User: The target is a muconolactone isomerase domain-containing protein from Actinomycetota, possibly a single domain of it, and the binder is a nanobody.

Target sequence: MNSYMVVATFKDGVTQEEIRELIPAEQAQAKVLEEKGLLGVIKVAMPRRTVFIEAFAQDETDLASTIASLPLAKLWDLEFFATTPPAGTLPQ

Starting design: QVQLQESGGGLVQAGGSLRLSCAASGSITSLDQMGWYRQAPGKQREFVAISYLTIRLRAGSVKGRFTISRDNAKNTVYLQMNSLEPEDTAVYYCNVRKGGVDYWGQGTQVTVSA

Co-folded model of the target and the binder:
Amino acid sequence: MNSYMVVATFKDGVTQEEIRELIPAEQAQAKVLEEKGLLGVIKVAMPRRTVFIEAFAQDETDLASTIASLPLAKLWDLEFFATTPPAGTLPQ
Amino acid sequence: QVQLQESGGGLVQAGGSLRLSCAASGSITSLDQMGWYRQAPGKQREFVAISYLTIRLRAGSVKGRFTISRDNAKNTVYLQMNSLEPEDTAVYYCNVRKGGVDYWGQGTQVTVSA
Repeated sequence: MNSYMVVATFKDGVTQEEIRELIPAEQAQAKVLEEKGLLGVIKVAMPRRTVFIEAFAQDETDLASTIASLPLAKLWDLEFFATTPPAGTLPQ
Repeated sequence: QVQLQESGGGLVQAGGSLRLSCAASGSITSLDQMGWYRQAPGKQREFVAISYLTIRLRAGSVKGRFTISRDNAKNTVYLQMNSLEPEDTAVYYCNVRKGGVDYWGQGTQVTVSA
């Protein structure tokens, strides 16, 4: 399993009503993925209209499938970074 | 079985643009993932971008410069590469994942001169 940070930014023109309508389904699916060990920490950064999603997958293609299963995914522009745990005492 | 044909690579000066194309044939549908990877000399192959359903996912290192698009009627994926830098020099590979199996094109060379 590889670790990723997904940066999900809502597309221009997406309304709060569109987001709100999908929240119950989003939370249900996120819980399913968390229980499978595929999602970790999720943080929302409003007003930047951005969601940060810790995710785990065998590779980026499986990562894309996992993220696509989230109801809000159709509303996002997506980038990601492969991640590792921080180094011990001194980051370089 | 899936066959992939890349095109559009070449030599370009830094700051320039290229558009890569990859046409897929064989048993492929709009539900299959299509994307781009690249490999520079002496480095491991790295992910660039993928198109799946409405999802366009790209590596953070190419944010703002590369855009993936897809024509499902032609089973073709495109990579628009703008503001090219010498570190973008690599062989670019088209990828399709179907049924958990990866299919790869032969690669197209992109060379960005300073």

How does the nanobody sit?

Model: It covers a helix and a neighbouring strand of the target. Every structure here, and every gain, loss or tie, is a computational estimate rather than a measurement. Numbering runs sequentially along each chain, not by an antibody scheme.

The binder's Q33, Y37, I50 and Y52 line the helix around T61, A64, S65 and A68, while its I55 and L57 reach between helix and strand. The backbone of binder R58 and G60 hydrogen-bonds to the strand at L78 and F80. Binder R58 and K63 form salt bridges with target E79, and binder R97 with target D59 and D62.

User: How would you characterise the impact of Q33Y+T54D on the bound state?

Model: It is predicted to be greatly stabilised, making this the running best. In CDR1, Y33 gives up glutamine's hydrogen bond to the backbone of target T61, but still rests on T61 and hydrogen-bonds to S65, now packing against S65 too. In CDR2, T54 grazes target K11 and K74, whereas D54 has no steady partner. The ring plausibly covers the helix better, but neither replacement can be credited alone.

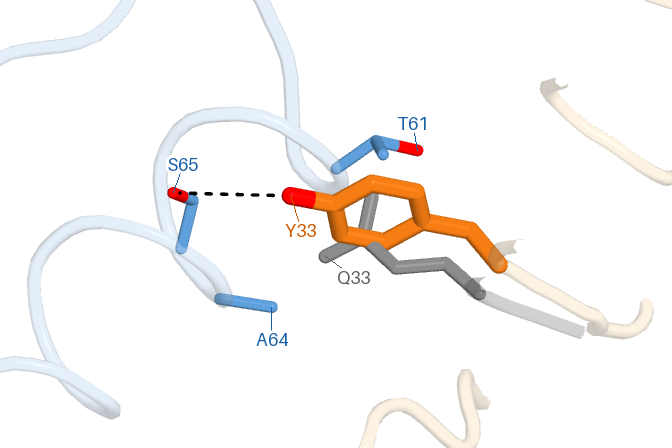
Q33Y beside target T61, A64 and S65, with the old side chain gray, the new one orange and target residues blue. Here and below, any dashes link polar atoms that lie close in one sampled model; the text goes by what most predictions agree on, which may be fewer bonds.

User: Verdict on R58K?

Model: Strongly detrimental in the prediction. This CDR2 position keeps its backbone bonds to target L78 and F80, but lysine loses arginine's packing and salt bridge with E79, as does binder K63. Keeping the positive charge is apparently not enough.

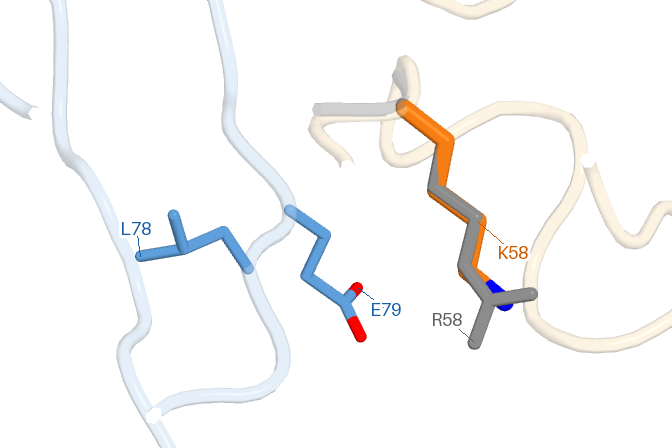
R58K beside target L78 and E79.

User: Does R56H+R97L do anything to binding at all?

Model: Yes, predicted binding weakens sharply, with no reliable bound arrangement emerging. R56 in CDR2 only brushes target L78, while R97 in CDR3 lies against T61 and bridges D59 and D62. Leucine cannot pair with those acids, which makes it the likelier culprit, though the replacements come together.

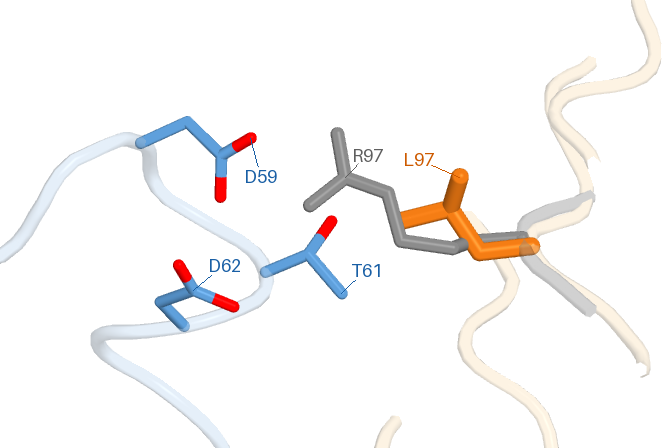
R97L, laid onto the earlier design's pose, with target D59, T61 and D62.

User: Would leaving Y52N off the panel mean missing a better binder?

Model: No, predicted binding declines. Y52 in CDR2 lies across target S65 and A68, whereas the smaller asparagine scarcely reaches A68. Binder Y33 and I55 gain contact with A64, but binder R56 comes near the similarly charged target K11. The helix probably benefits from the ring's broad cover.

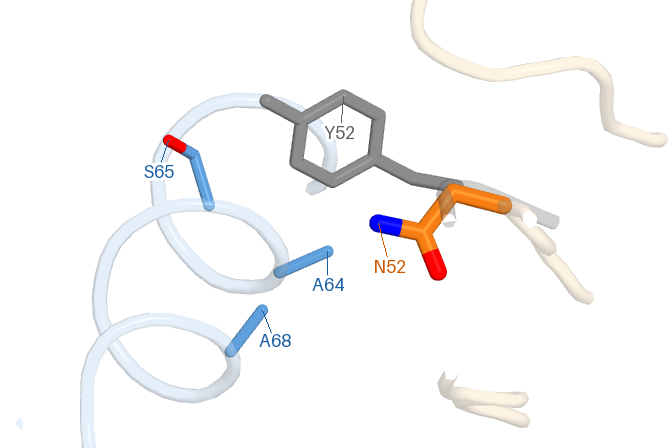
Y52N beside target A64, S65 and A68.

User: With R58Y, does the binder become less sticky toward the target?

Model: No, it is predicted to become stickier, and this is now the running best. Tyrosine keeps the backbone bonds to target L78 and F80, although arginine's contacts with E79 disappear, along with binder K63's salt bridge. The contacts don't explain the gain. Tyrosine generally suits extended strands, so it may support the backbone pairing.

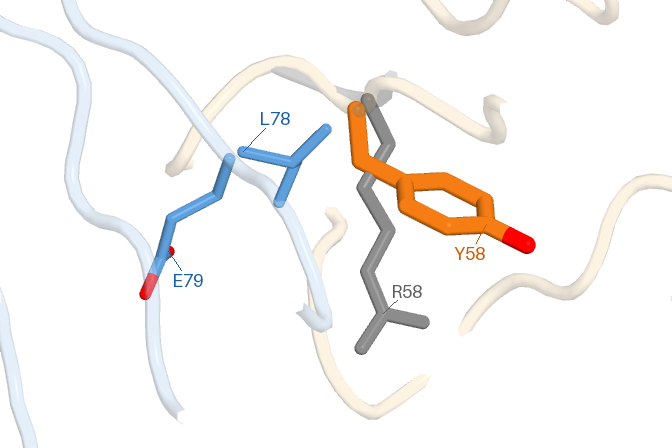
R58Y beside target L78 and E79.

User: If we swap in R56N, does the binder hold on any differently?

Model: Yes, the modelled hold improves, so R56N joins Q33Y+T54D+R58Y in the running best. Either side chain only skims target L78, but binder I50 now packs against A64, and binder D54 against K74. Removing a long, positive side chain may let CDR2 settle closer to a surface bearing lysines.

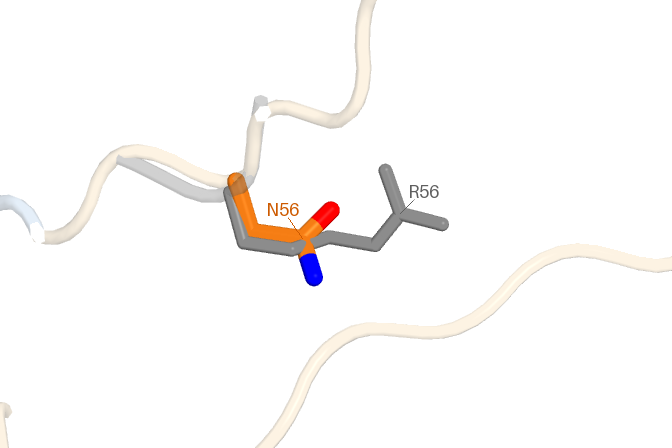
R56N, with no target residue close enough to be drawn.

User: What impact does L53M have on the bound state?

Model: It is predicted to be essentially unaltered, so the running best keeps leucine. L53 in CDR2 just grazes target A68, and methionine makes no lasting contact. Exchanging similar hydrophobic side chains at the rim probably matters little.

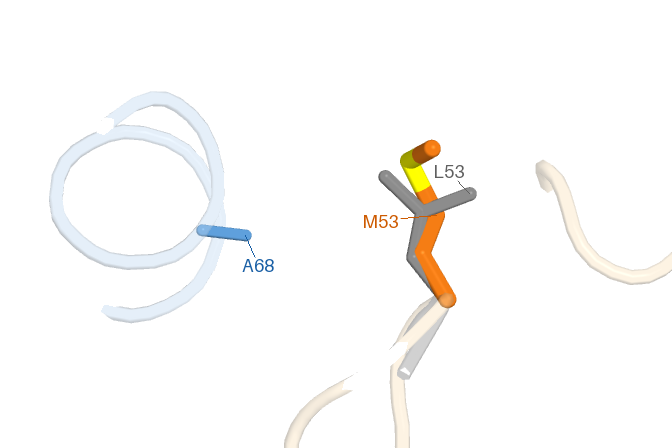
L53M beside target A68.

User: And the verdict on Y58R?

Model: Detrimental, by the prediction. Arginine keeps the backbone bonds and recovers its packing and salt bridge with target E79, yet still trails tyrosine. An extra salt bridge need not help, perhaps because it has to repay the cost of shedding water and ordering a flexible side chain.

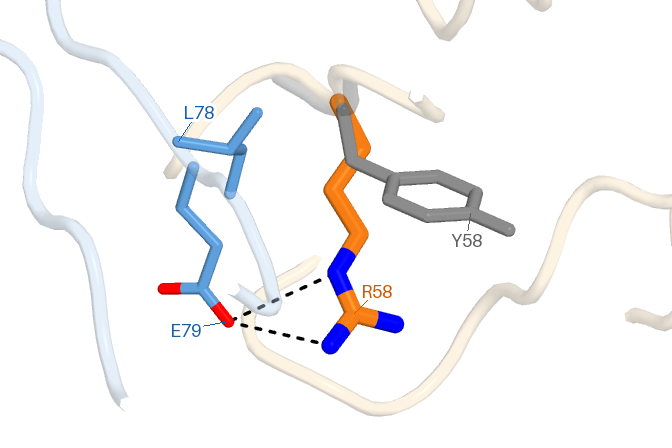
Y58R beside target L78 and E79.

User: Does L57T affect binding at all?

Model: Yes, it is expected to weaken it severely, and no convincing complex forms. L57 in CDR2 nestles among target L63, A64, L78, E79 and F80, spanning helix and strand. Threonine is shorter and partly polar, so it probably leaves this largely hydrophobic hollow unfilled.

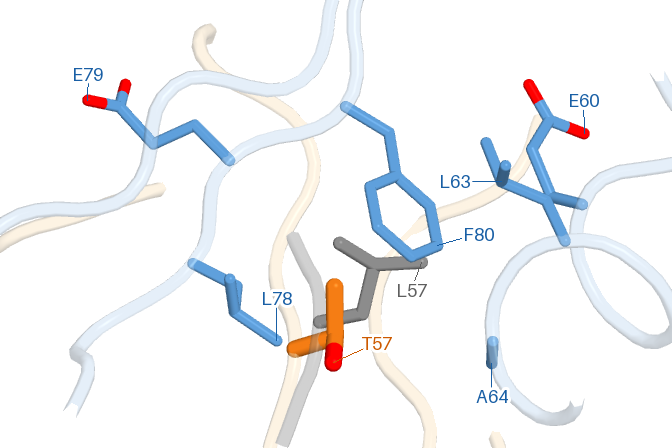
L57T among target E60, L63, A64, L78, E79 and F80.

User: If I drop Y58K from the panel, do I miss a better binder?

Model: No, predicted binding falls steeply. Lysine retains the backbone bonds and touches target E79 without forming a salt bridge, while binder I50 loses contact with A64. That suggests a less snug seat on the helix.

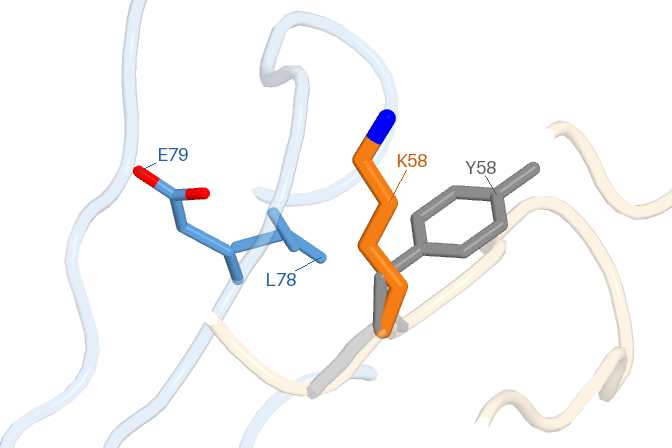
Y58K beside target L78 and E79.

User: Does Y58N make the binder less sticky?

Model: Yes, less sticky in the prediction. Asparagine makes the same backbone bonds to target L78 and F80 as tyrosine, so the contacts offer no explanation. Its weaker preference for strands is one possibility.

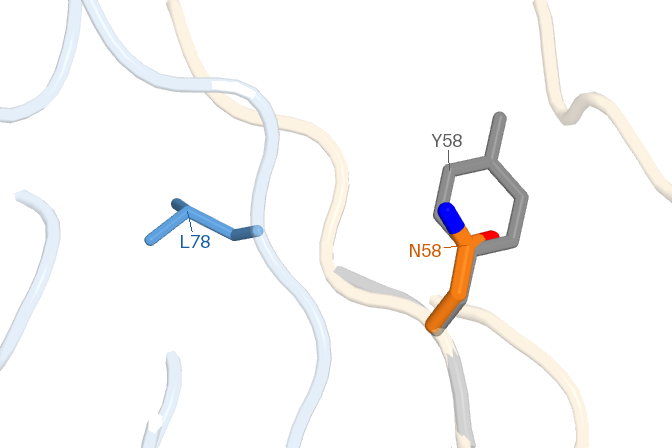
Y58N beside target L78.

User: With A59V swapped in, is the hold any different?

Model: Yes, it is predicted to hold on better, and A59V enters the running best. At this CDR2 position, alanine hardly reaches target F80, while valine packs against it. The extra methyl groups seem to add hydrophobic contact right beside the backbone pairing.

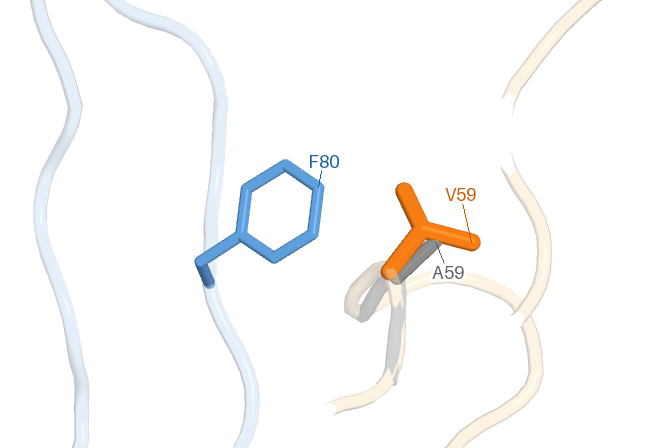
A59V beside target F80.

User: How would you describe the effect of R97F on the bound state?

Model: It is predicted to be heavily destabilised, with no dependable placement on the target. Phenylalanine offers bulk but cannot replace arginine's salt bridges to target D59 and D62. This replacement stands alone, so it implicates position 97 directly and suggests that the acidic patch needs a positive partner.

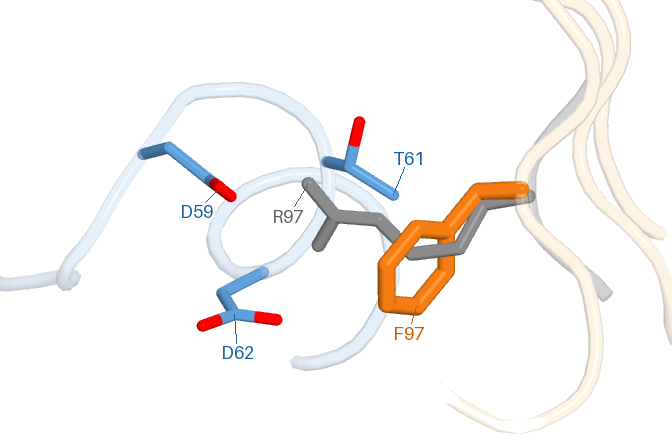
R97F, laid onto the earlier design's pose, with target D59, T61 and D62.

User: What is the verdict on Y58N now that the binder carries V59?

Model: Strongly detrimental, a larger predicted loss than before. The backbone bonds to target L78 and F80 again persist, leaving the drop unexplained by contacts. The neighbouring valine does not appear to make tyrosine dispensable.

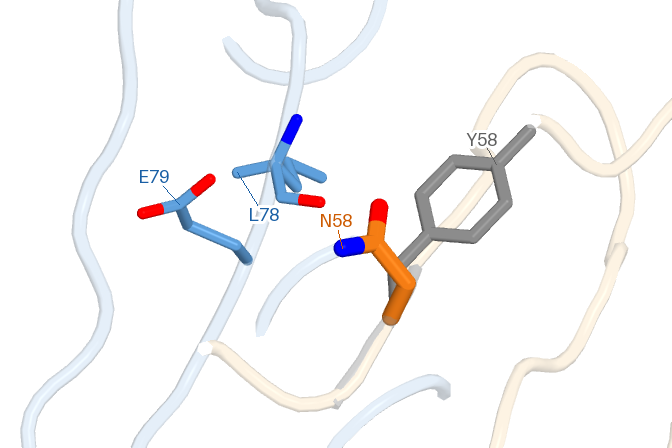
Y58N beside target L78 and E79.

User: Does N56E+Y58K do anything to binding?

Model: Yes, computed binding is much weaker. E56 brushes target L78 just as asparagine does, and K58 keeps the backbone bonds. Lysine at 58 already fares badly alone, so it could account for the loss, and the glutamate's own effect remains unknown.

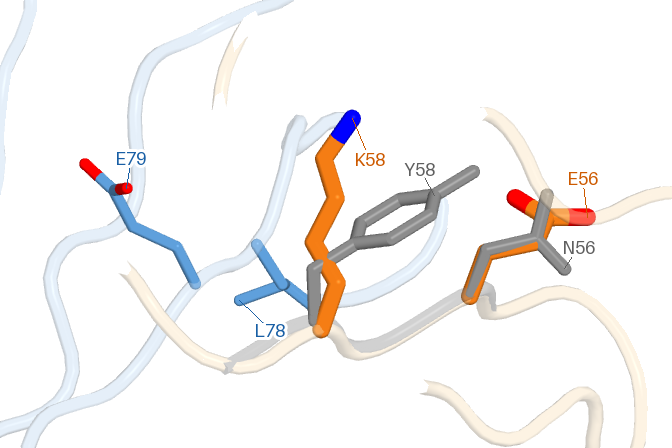
N56E+Y58K with target L78 and E79.

User: Would skipping Y58M cost me a better binder?

Model: No, binding is predicted to decline. The backbone bonds to the target strand survive, but binder I50 slips off target A64. A flexible hydrophobic chain seems an incomplete substitute for the ring.

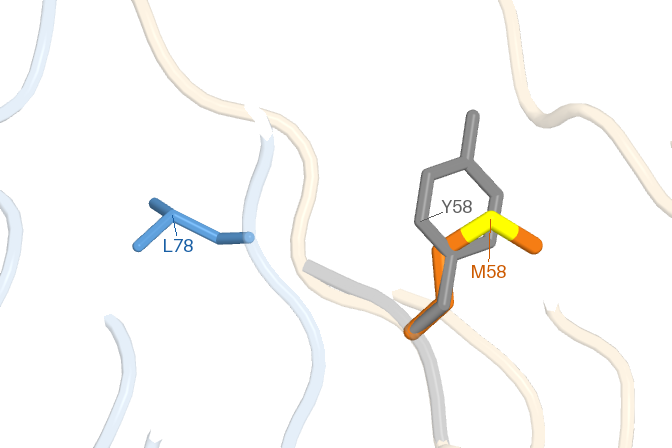
Y58M beside target L78.

User: Is the binder less sticky with Y58T?

Model: Yes, it is expected to be far less sticky, although the backbone bonds to target L78 and F80 remain. Threonine also favours strands and carries a hydroxyl, so neither property alone explains tyrosine's advantage. The ring's size and shape may matter, though the contacts don't show how.

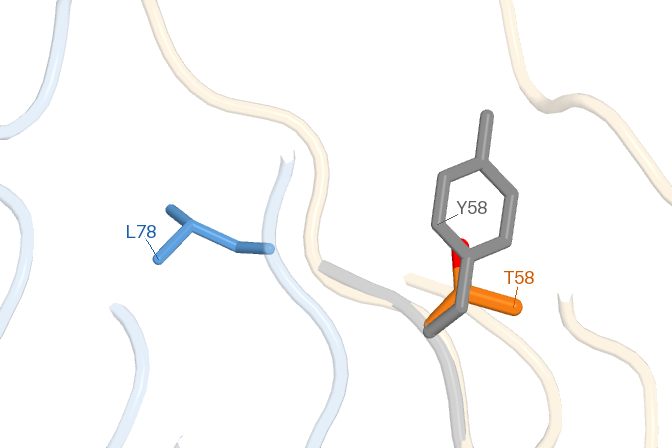
Y58T beside target L78.

User: If we swap in L53Y+L57F, does the hold change?

Model: Yes, the predicted hold is much poorer. Y53 loses leucine's faint touch on target A68. F57 keeps target A64, L78 and F80 and reaches I67, but loses L63 and E79. Binder D54 also leaves K74, and binder I55 leaves A64 and L78. The bulkier F57 may push the loop outward, but Y53 could share the blame.

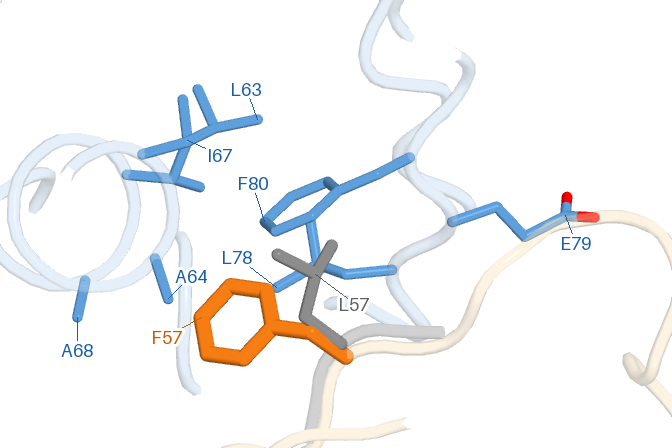
L57F among target L63, A64, I67, A68, L78, E79 and F80.

User: Which design comes out best overall?

Model: The one carrying Q33Y+T54D+R56N+R58Y+A59V. It is predicted to bind far better than the start, with a confidently modelled interface.

Final design: QVQLQESGGGLVQAGGSLRLSCAASGSITSLDYMGWYRQAPGKQREFVAISYLDINLYVGSVKGRFTISRDNAKNTVYLQMNSLEPEDTAVYYCNVRKGGVDYWGQGTQVTVSA

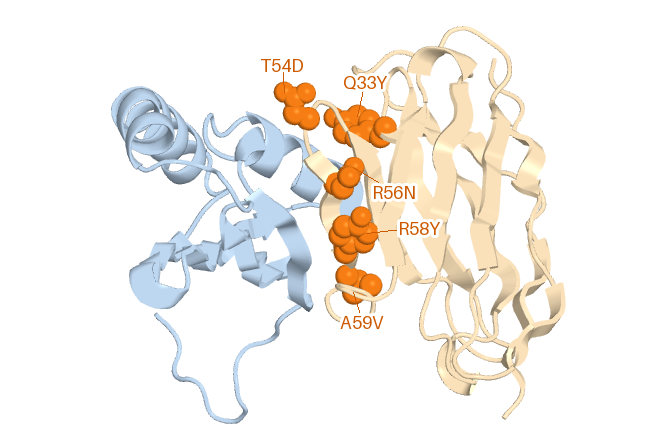
The whole final complex, with the target pale blue, the binder pale orange and side chains that differ from the start as orange spheres.

User: So what does this target want from a binder?

Model: The predictions favour hydrophobic packing between helix and strand, flanked by backbone pairing and salt bridges. Binder L57 fills the central hollow, with I50 and I55 alongside, and Y33 and Y52 cover the helix near target S65. Binder Y58 and G60 pair with the strand's backbone, while F47 and V59 pack against target F80. Binder R97 meets target D59 and D62, and binder K63 meets E79.

They favour leucine at 57, arginine at 97, a broad ring at 52, valine over alanine at 59 and neutral asparagine over arginine at 56. At 58, tyrosine leads everything tried, even arginine with its salt bridge. Position 53 tolerates methionine without gain, and the benefits of Y33 and D54 remain unseparated.

They argue against shrinking 52 or 57, putting a hydrophobic residue at 97, or giving up Y58, especially for lysine or threonine. Enlarging 53 and 57 together is also disfavoured.